Designing a minibinder against an archaeal RelE/ParE family toxin

A phenylalanine marks this site on the target, an archaeal type II toxin-antitoxin system RelE/ParE family toxin. It sits on a strand whose backbone is available for pairing, beside a helical surface that mixes hydrophobic side chains with lysines.

Target sequence: MVIVEFDSIFEKKITRIKDSSLKDKLKKQIKKIVDNPKIGKPMKHERKNTREIYIRPFRLSYAFIELEDVLVFLDFYHKDKQ

Starting 76-residue minibinder: DRRRISYRALMLRIDAYPTLNAVAATGDRARLRRTFRATRRFLERKAREARRRGLDEEAENIERLIRMVEAEFGGQ

Predicted complex (target, then binder):
Amino acid sequence: MVIVEFDSIFEKKITRIKDSSLKDKLKKQIKKIVDNPKIGKPMKHERKNTREIYIRPFRLSYAFIELEDVLVFLDFYHKDKQ
Amino acid sequence: DRRRISYRALMLRIDAYPTLNAVAATGDRARLRRTFRATRRFLERKAREARRRGLDEEAENIERLIRMVEAEFGGQ
Repeated sequence: MVIVEFDSIFEKKITRIKDSSLKDKLKKQIKKIVDNPKIGKPMKHERKNTREIYIRPFRLSYAFIELEDVLVFLDFYHKDKQ
Repeated sequence: DRRRISYRALMLRIDAYPTLNAVAATGDRARLRRTFRATRRFLERKAREARRRGLDEEAENIERLIRMVEAEFGGQ
């Protein structure tokens, strides 16, 4: 079982979501990531082990630290603010 | 910075905080108080369900979430 953590930036972003459809989509993607942490697209320009998944028009950013089996949710942001 | 959380408690945080923050931003104190009480009852039910299933770590995480919500929204 992966250990789940989250960054304060991620927390701030998700607590402001007003759209219930978007909340449901986010919850579904988090479940998929917890079940299979490597499904997100690897990103090179940020922290090591960082991956992203689209939840249009937003992106869910997370890290999977495989050696420690730790999953860290990092950010949830609009794609134009990348 | 980073905080550990159970998967279920993360889901409940995603459910609860956006609604509370939205109501708080309206300035409607009576509505916020009603929303806070409804949220607390919902989370308390979820913690009891987790305890009944023997999921003590999950229940502790939900109980911690209840305390955070009370600290932020219950002191009105």

That phenylalanine is target F6. The binder's first five residues run along its strand, making backbone hydrogen bonds to target V4, F6 and S8, and the binder's first helix lies against the target's helices. All structures and binding outcomes here come from computation, and none has been measured. Substitutions are always in the binder, and each variant is built from and compared with the working design, meaning the best one so far.

1. R13M is predicted to stabilize the complex. In the binder's first helix, arginine lies against target E11 and forms a salt bridge with it, whereas methionine reaches target I14. Binder Y7 also loses touch with target V34. A flexible hydrophobic chain seems to be worth more here than the charge pair, and R13M joins the working design.

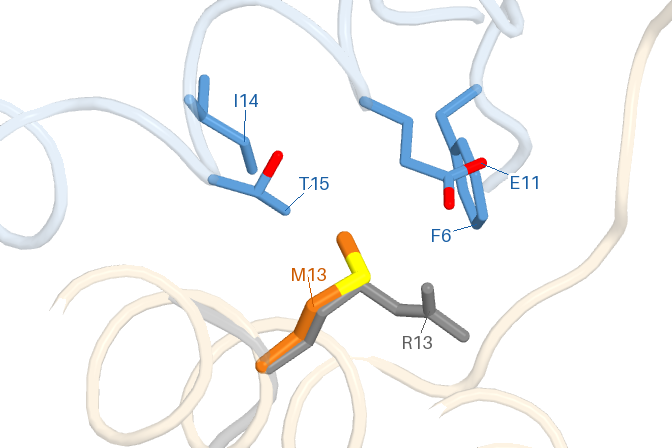
Binder R13M, with the old side chain in gray, the new one in orange, and target F6, E11, I14 and T15 in blue. Throughout, dashed lines are the polar contacts of just the one model drawn; some don't hold up in repeat predictions, and the text doesn't count them.

2. R4I+Y17Q has a strongly negative predicted effect. On the binder strand, isoleucine touches target E5 but gives up arginine's salt bridge to it and the contact with target I3. In the first helix, glutamine meets target T15 just as tyrosine does. The lost contacts point toward position 4, although the pair cannot be separated. Neither is kept.

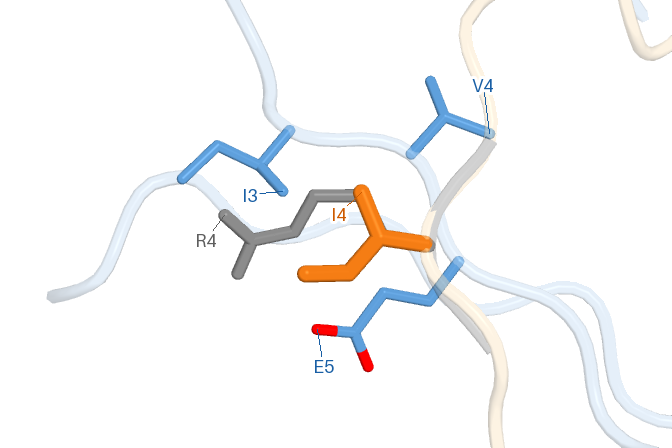
Binder R4I beside target I3, V4 and E5.

3. M13D+L55K is computed to be highly unfavorable. No reliable bound arrangement emerges, so there are no new contacts to inspect. Aspartate replaces the methionine that touches target I14 and would put a negative charge near target E11, a plausible source of repulsion. Binder L55, in a loop, has no consistent target contact, but lysine there could affect the fold. Both are dropped.

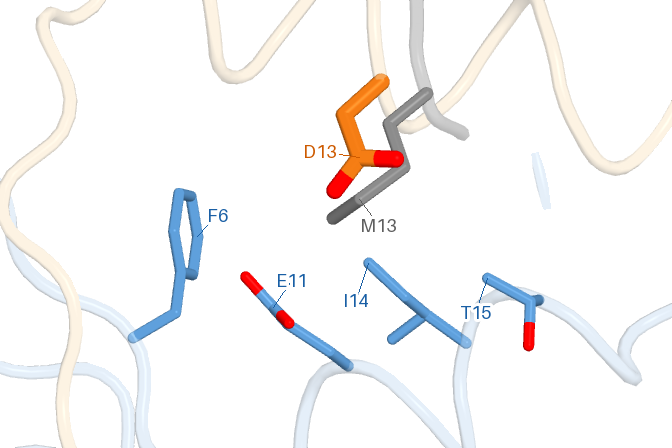
Binder M13D with target F6, E11, I14 and T15.

4. R4A+M11Q is predicted to destabilize the complex. Alanine only grazes the target strand, losing the salt bridge to E5 and the packing against I3. In the first helix, glutamine stays against target K27 and hydrogen bonds to its backbone, but lacks methionine's contact with target I30. That bond and a new contact between binder P18 and target I17 apparently fail to cover the losses, and the working design stands.

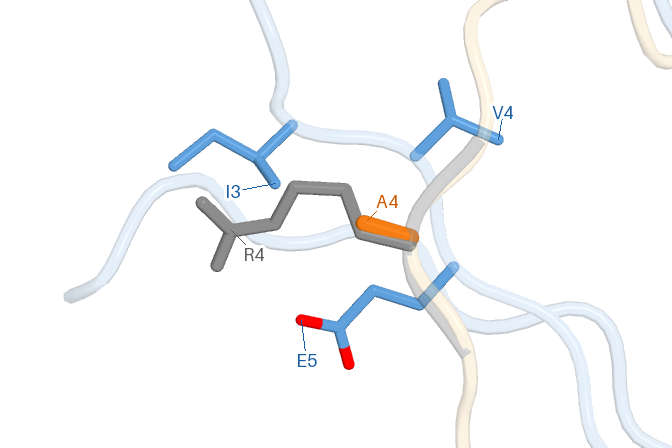
Binder R4A alongside target I3, V4 and E5.

5. For Y7L+I14P, the predicted effect is large and negative. In the working design, binder Y7 rests on target K31, and binder I14 nestles among target I14, K23, L26 and K27. The variant cannot be placed on the target with confidence. Proline lacks a backbone amide hydrogen and probably disrupts the first helix, though the leucine may contribute too. The pair is discarded.

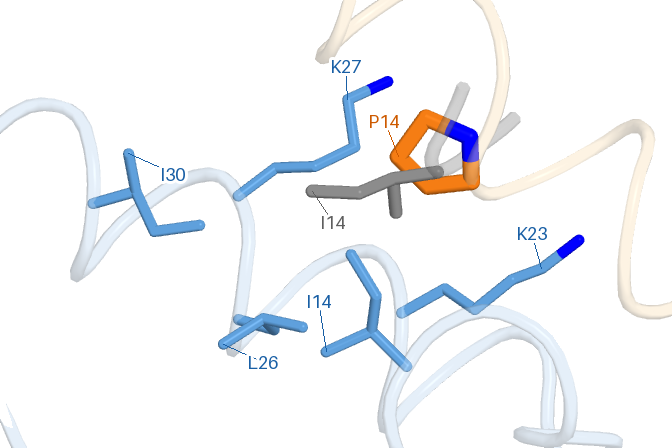
Binder I14P, superimposed on the earlier design's pose, with target I14, K23, L26, K27 and I30.

6. Y17F leaves predicted stability about the same. Either ring lies against target T15 from the first helix, suggesting that the hydroxyl adds little. Elsewhere, binder Y7 regains target V34 while binder I14 loses target K23. The working design keeps its tyrosine.

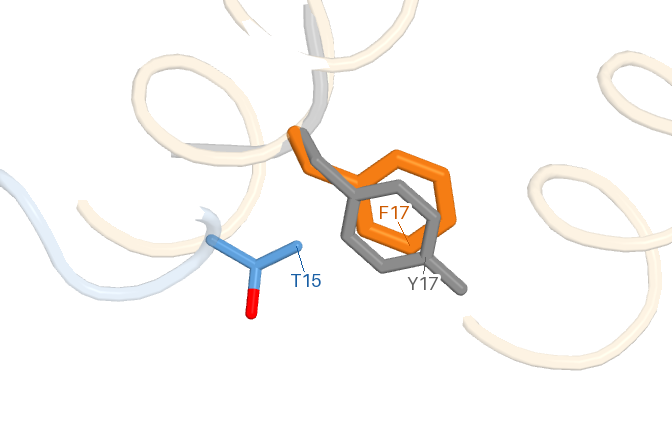
Binder Y17F next to target T15.

7. R3K+Y7H is computed to be roughly neutral. On the strand, lysine preserves arginine's backbone hydrogen bond and packing with target F6, as well as its salt bridge to target E11. Histidine keeps the contact with target K31 and adds V34, and binder P18 picks up target I17. Both replacements appear to do much the same job as the originals, and neither is adopted.

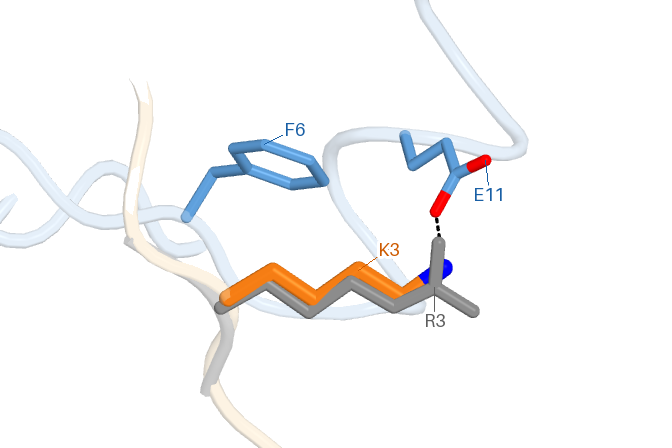
Binder R3K with target F6 and E11.

8. L10W+I14W is predicted to destabilize the complex severely. Binder L10 normally fits against target I30 and F73, and binder I14, one helical turn along, occupies the neighboring patch. With the tryptophans there is no trustworthy pose. Overcrowding is a reasonable inference, but either ring or both could be responsible. The aliphatic residues stay.

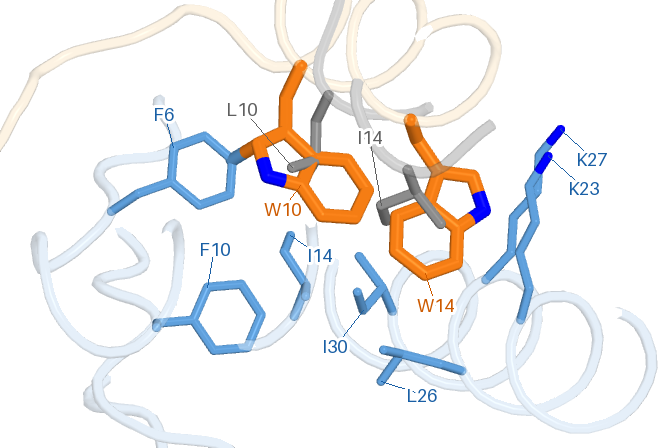
Binder L10W+I14W among target F6, F10, I14, K23, L26, K27 and I30.

9. I5T+M68Q has a strongly positive predicted effect. Threonine, in the loop after the binder strand, is branched like isoleucine and retains the backbone hydrogen bond to target V4 and the packing against V4 and F6. In the third helix, methionine hardly reaches target E11, while glutamine hydrogen bonds to it. Binder M13 also gains target E11 and T15, although binder D1 now sits near the like-charged target D7. The new hydrogen bond is an appealing explanation, but neither substitution is tested alone. Both enter the working design.

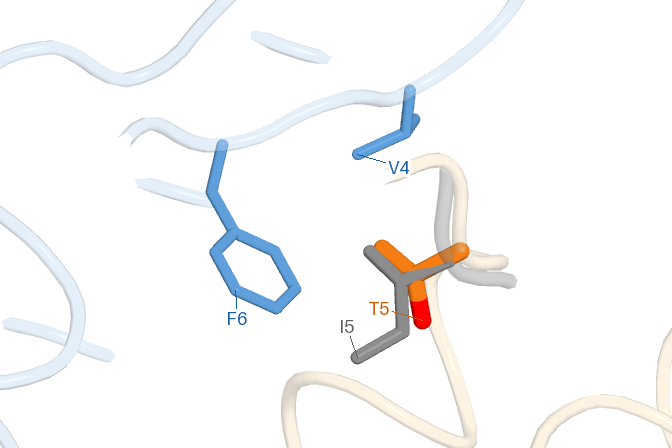
Binder I5T beside target V4 and F6.

10. Y7R is computed to be very unfavorable. Arginine keeps tyrosine's contact with target K31, adds V34 and forms a salt bridge with target D35. Over on the strand, however, binder R4 loses its packing and salt bridge with target E5. The local contacts do not explain the result, and the cost may lie in that disturbance of the strand. Y7 remains.

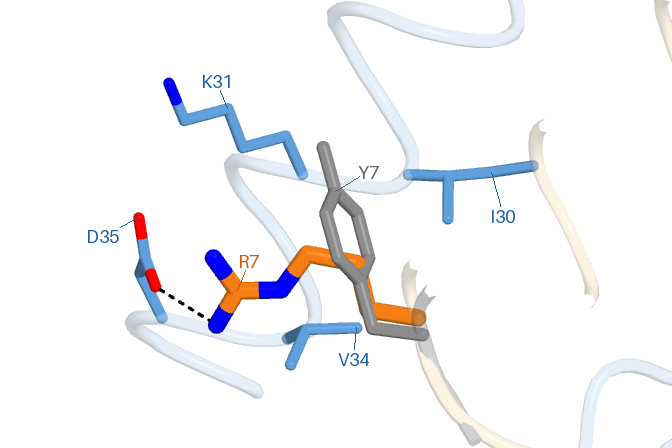
Binder Y7R with target I30, K31, V34 and D35.

11. The predicted effect of L10Q+Q68G is negative. Glutamine at position 10 touches target F6 and E11 instead of the hydrophobic I30 and F73, and glycine removes the third helix's hydrogen bond from position 68 to target E11. The backbone bond between binder R3 and target F6 also disappears. Either substitution could account for the decline, and neither is carried forward.

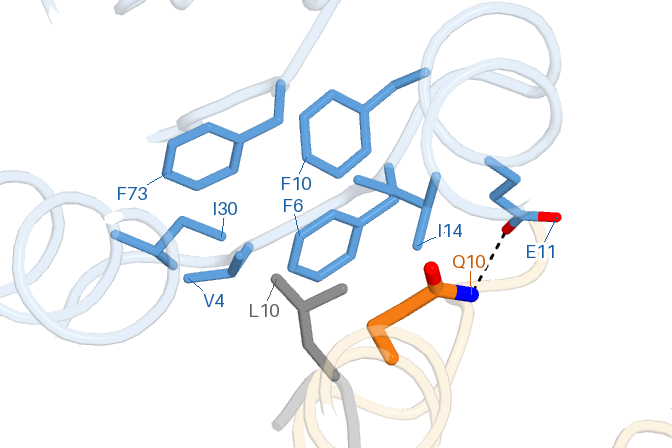
Binder L10Q among target V4, F6, F10, E11, I14, I30 and F73.

12. L10K is predicted to destabilize the complex greatly. Lysine leaves target I30 and F73 for F6, the binder shifts its position, and binder R2 loses both its salt bridge to target E5 and its contact with V72. This single substitution suggests that the patch needs a nonpolar partner, presumably because burying a charge there is costly. Leucine is retained.

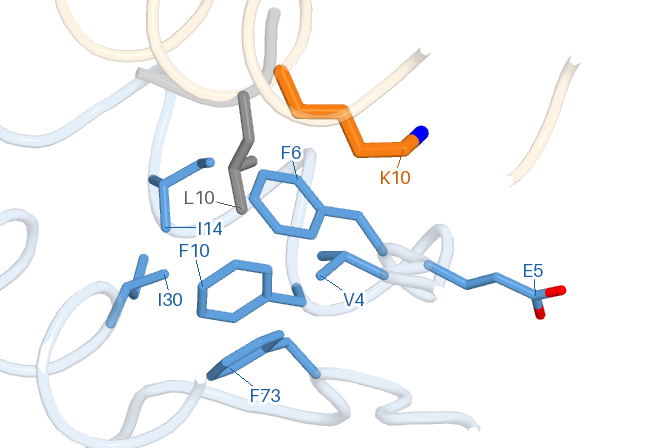
Binder L10K with target V4, E5, F6, F10, I14, I30 and F73.

13. I14A comes out as highly unfavorable in the computation. The binder's isoleucine presses against target I14, L26 and K27, whereas alanine only brushes target I14, K23 and K27. Binder L10 gains target F10, but binder P18 loses target K23. A methyl group is probably too small to fill this hydrophobic space, and the working design is unchanged.

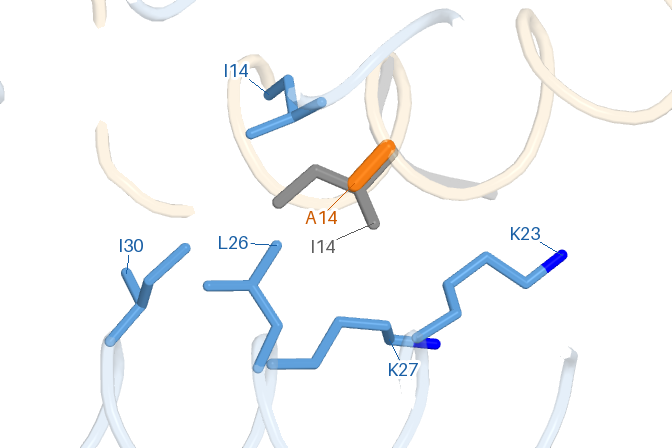
Binder I14A facing target I14, K23, L26, K27 and I30.

14. With M13Y, the predicted effect is sharply negative. Methionine at this stage touches target F6, E11 and T15. Tyrosine keeps E11 and T15, trades F6 for target I14 and hydrogen bonds to E11, while binder T19 gains a hydrogen bond to target K23. These contacts give no clear reason for so large a drop, though a rigid ring may fit less easily than a flexible chain. M13 stays.

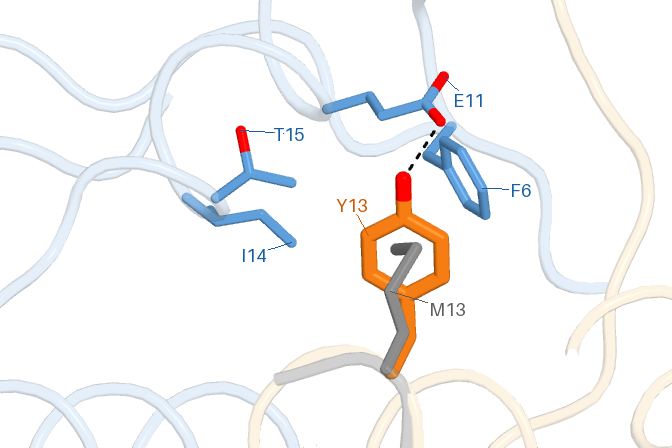
Binder M13Y near target F6, E11, I14 and T15.

15. R3T+P18A is computed to be favorable. Binder R3 no longer has its salt bridge to target E11 in this working design, and threonine, which suits strands, preserves the backbone bond and packing with target F6. Alanine keeps proline's contact with target K23 and exchanges T15 for I17. Binder D15 gains a salt bridge to target K23, binder N21 reaches the backbone of target I17 and lies against K18, and binder D1 is no longer close to target D7. Removing proline may let the first helix settle, but the credit belongs to the pair, and both are kept.

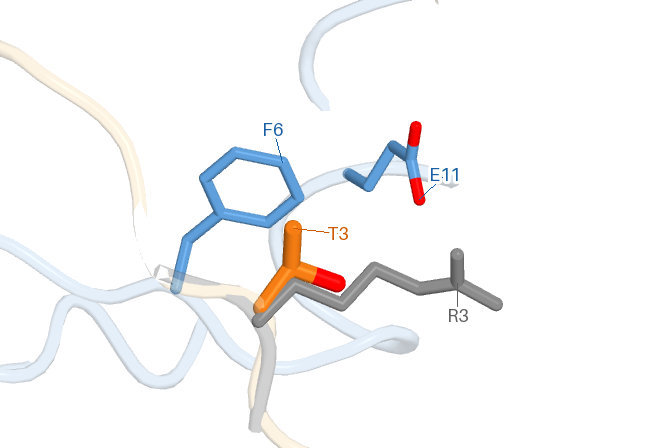
Binder R3T beside target F6 and E11.

16. M11I+A22P is predicted to be strongly destabilizing. Isoleucine holds on to target K27 but lacks methionine's reach to I30. Proline, like alanine, only skims target K18, while the adjacent binder N21 loses its hydrogen bond to the backbone of target I17. Lost packing, helix distortion or both may be at work, and neither substitution is taken up.

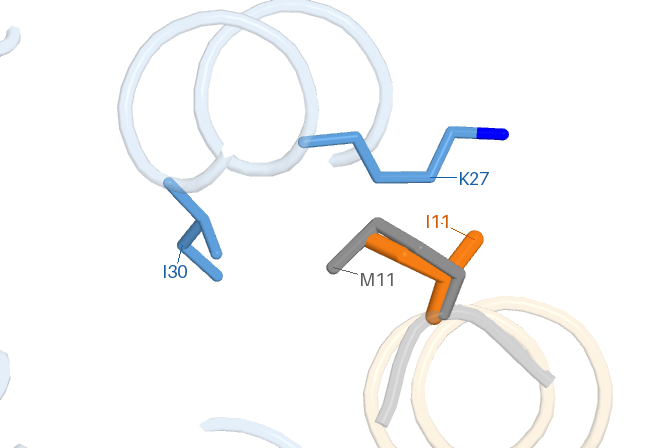
Binder M11I with target K27 and I30.

The best design overall is variant 15, which carries R3T+I5T+R13M+P18A+M68Q. It is computed to be far more favorable than the starting design, and its interface is predicted with confidence.

Final sequence: DRTRTSYRALMLMIDAYATLNAVAATGDRARLRRTFRATRRFLERKAREARRRGLDEEAENIERLIRQVEAEFGGQ

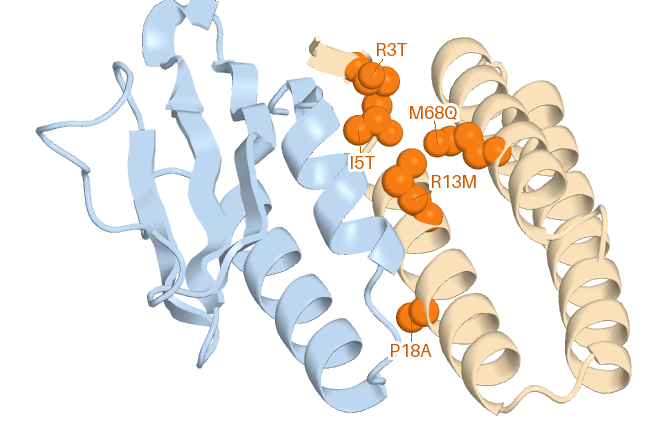
The whole final complex, with the target in pale blue, the binder in pale orange, and side chains that differ from the start as orange spheres.

Against this target, the predictions favor a paired strand followed by a closely fitting hydrophobic helix face. Binder positions 1, 3 and 5 make backbone bonds to target S8, F6 and V4, with threonine accepted at 3 and 5. Binder R2 and R4 form salt bridges with target E5, and both variants that remove R4 fare worse, each alongside another substitution.

On the helix, the clearest preferences are leucine at 10 against target I30 and F73, isoleucine at 14 against target I14 and L26, and flexible methionine at 13. Binder M11 adds reach to target I30. Rings suit positions 7 and 17, where histidine and phenylalanine, respectively, appear tolerated. Around this core, the favored design places polar partners: D15 for target K23 and K27, N21 for the backbone of target T15 and I17, and R64 and Q68 for target E11.

The predictions argue against lysine at binder position 10, alanine at 14, tyrosine at 13 and arginine at 7, even though the last two add attractive polar contacts. With less certainty, because they come from paired substitutions, they also discourage proline in the first helix, tryptophans at 10 and 14, glutamine at 10 and an acid at 13.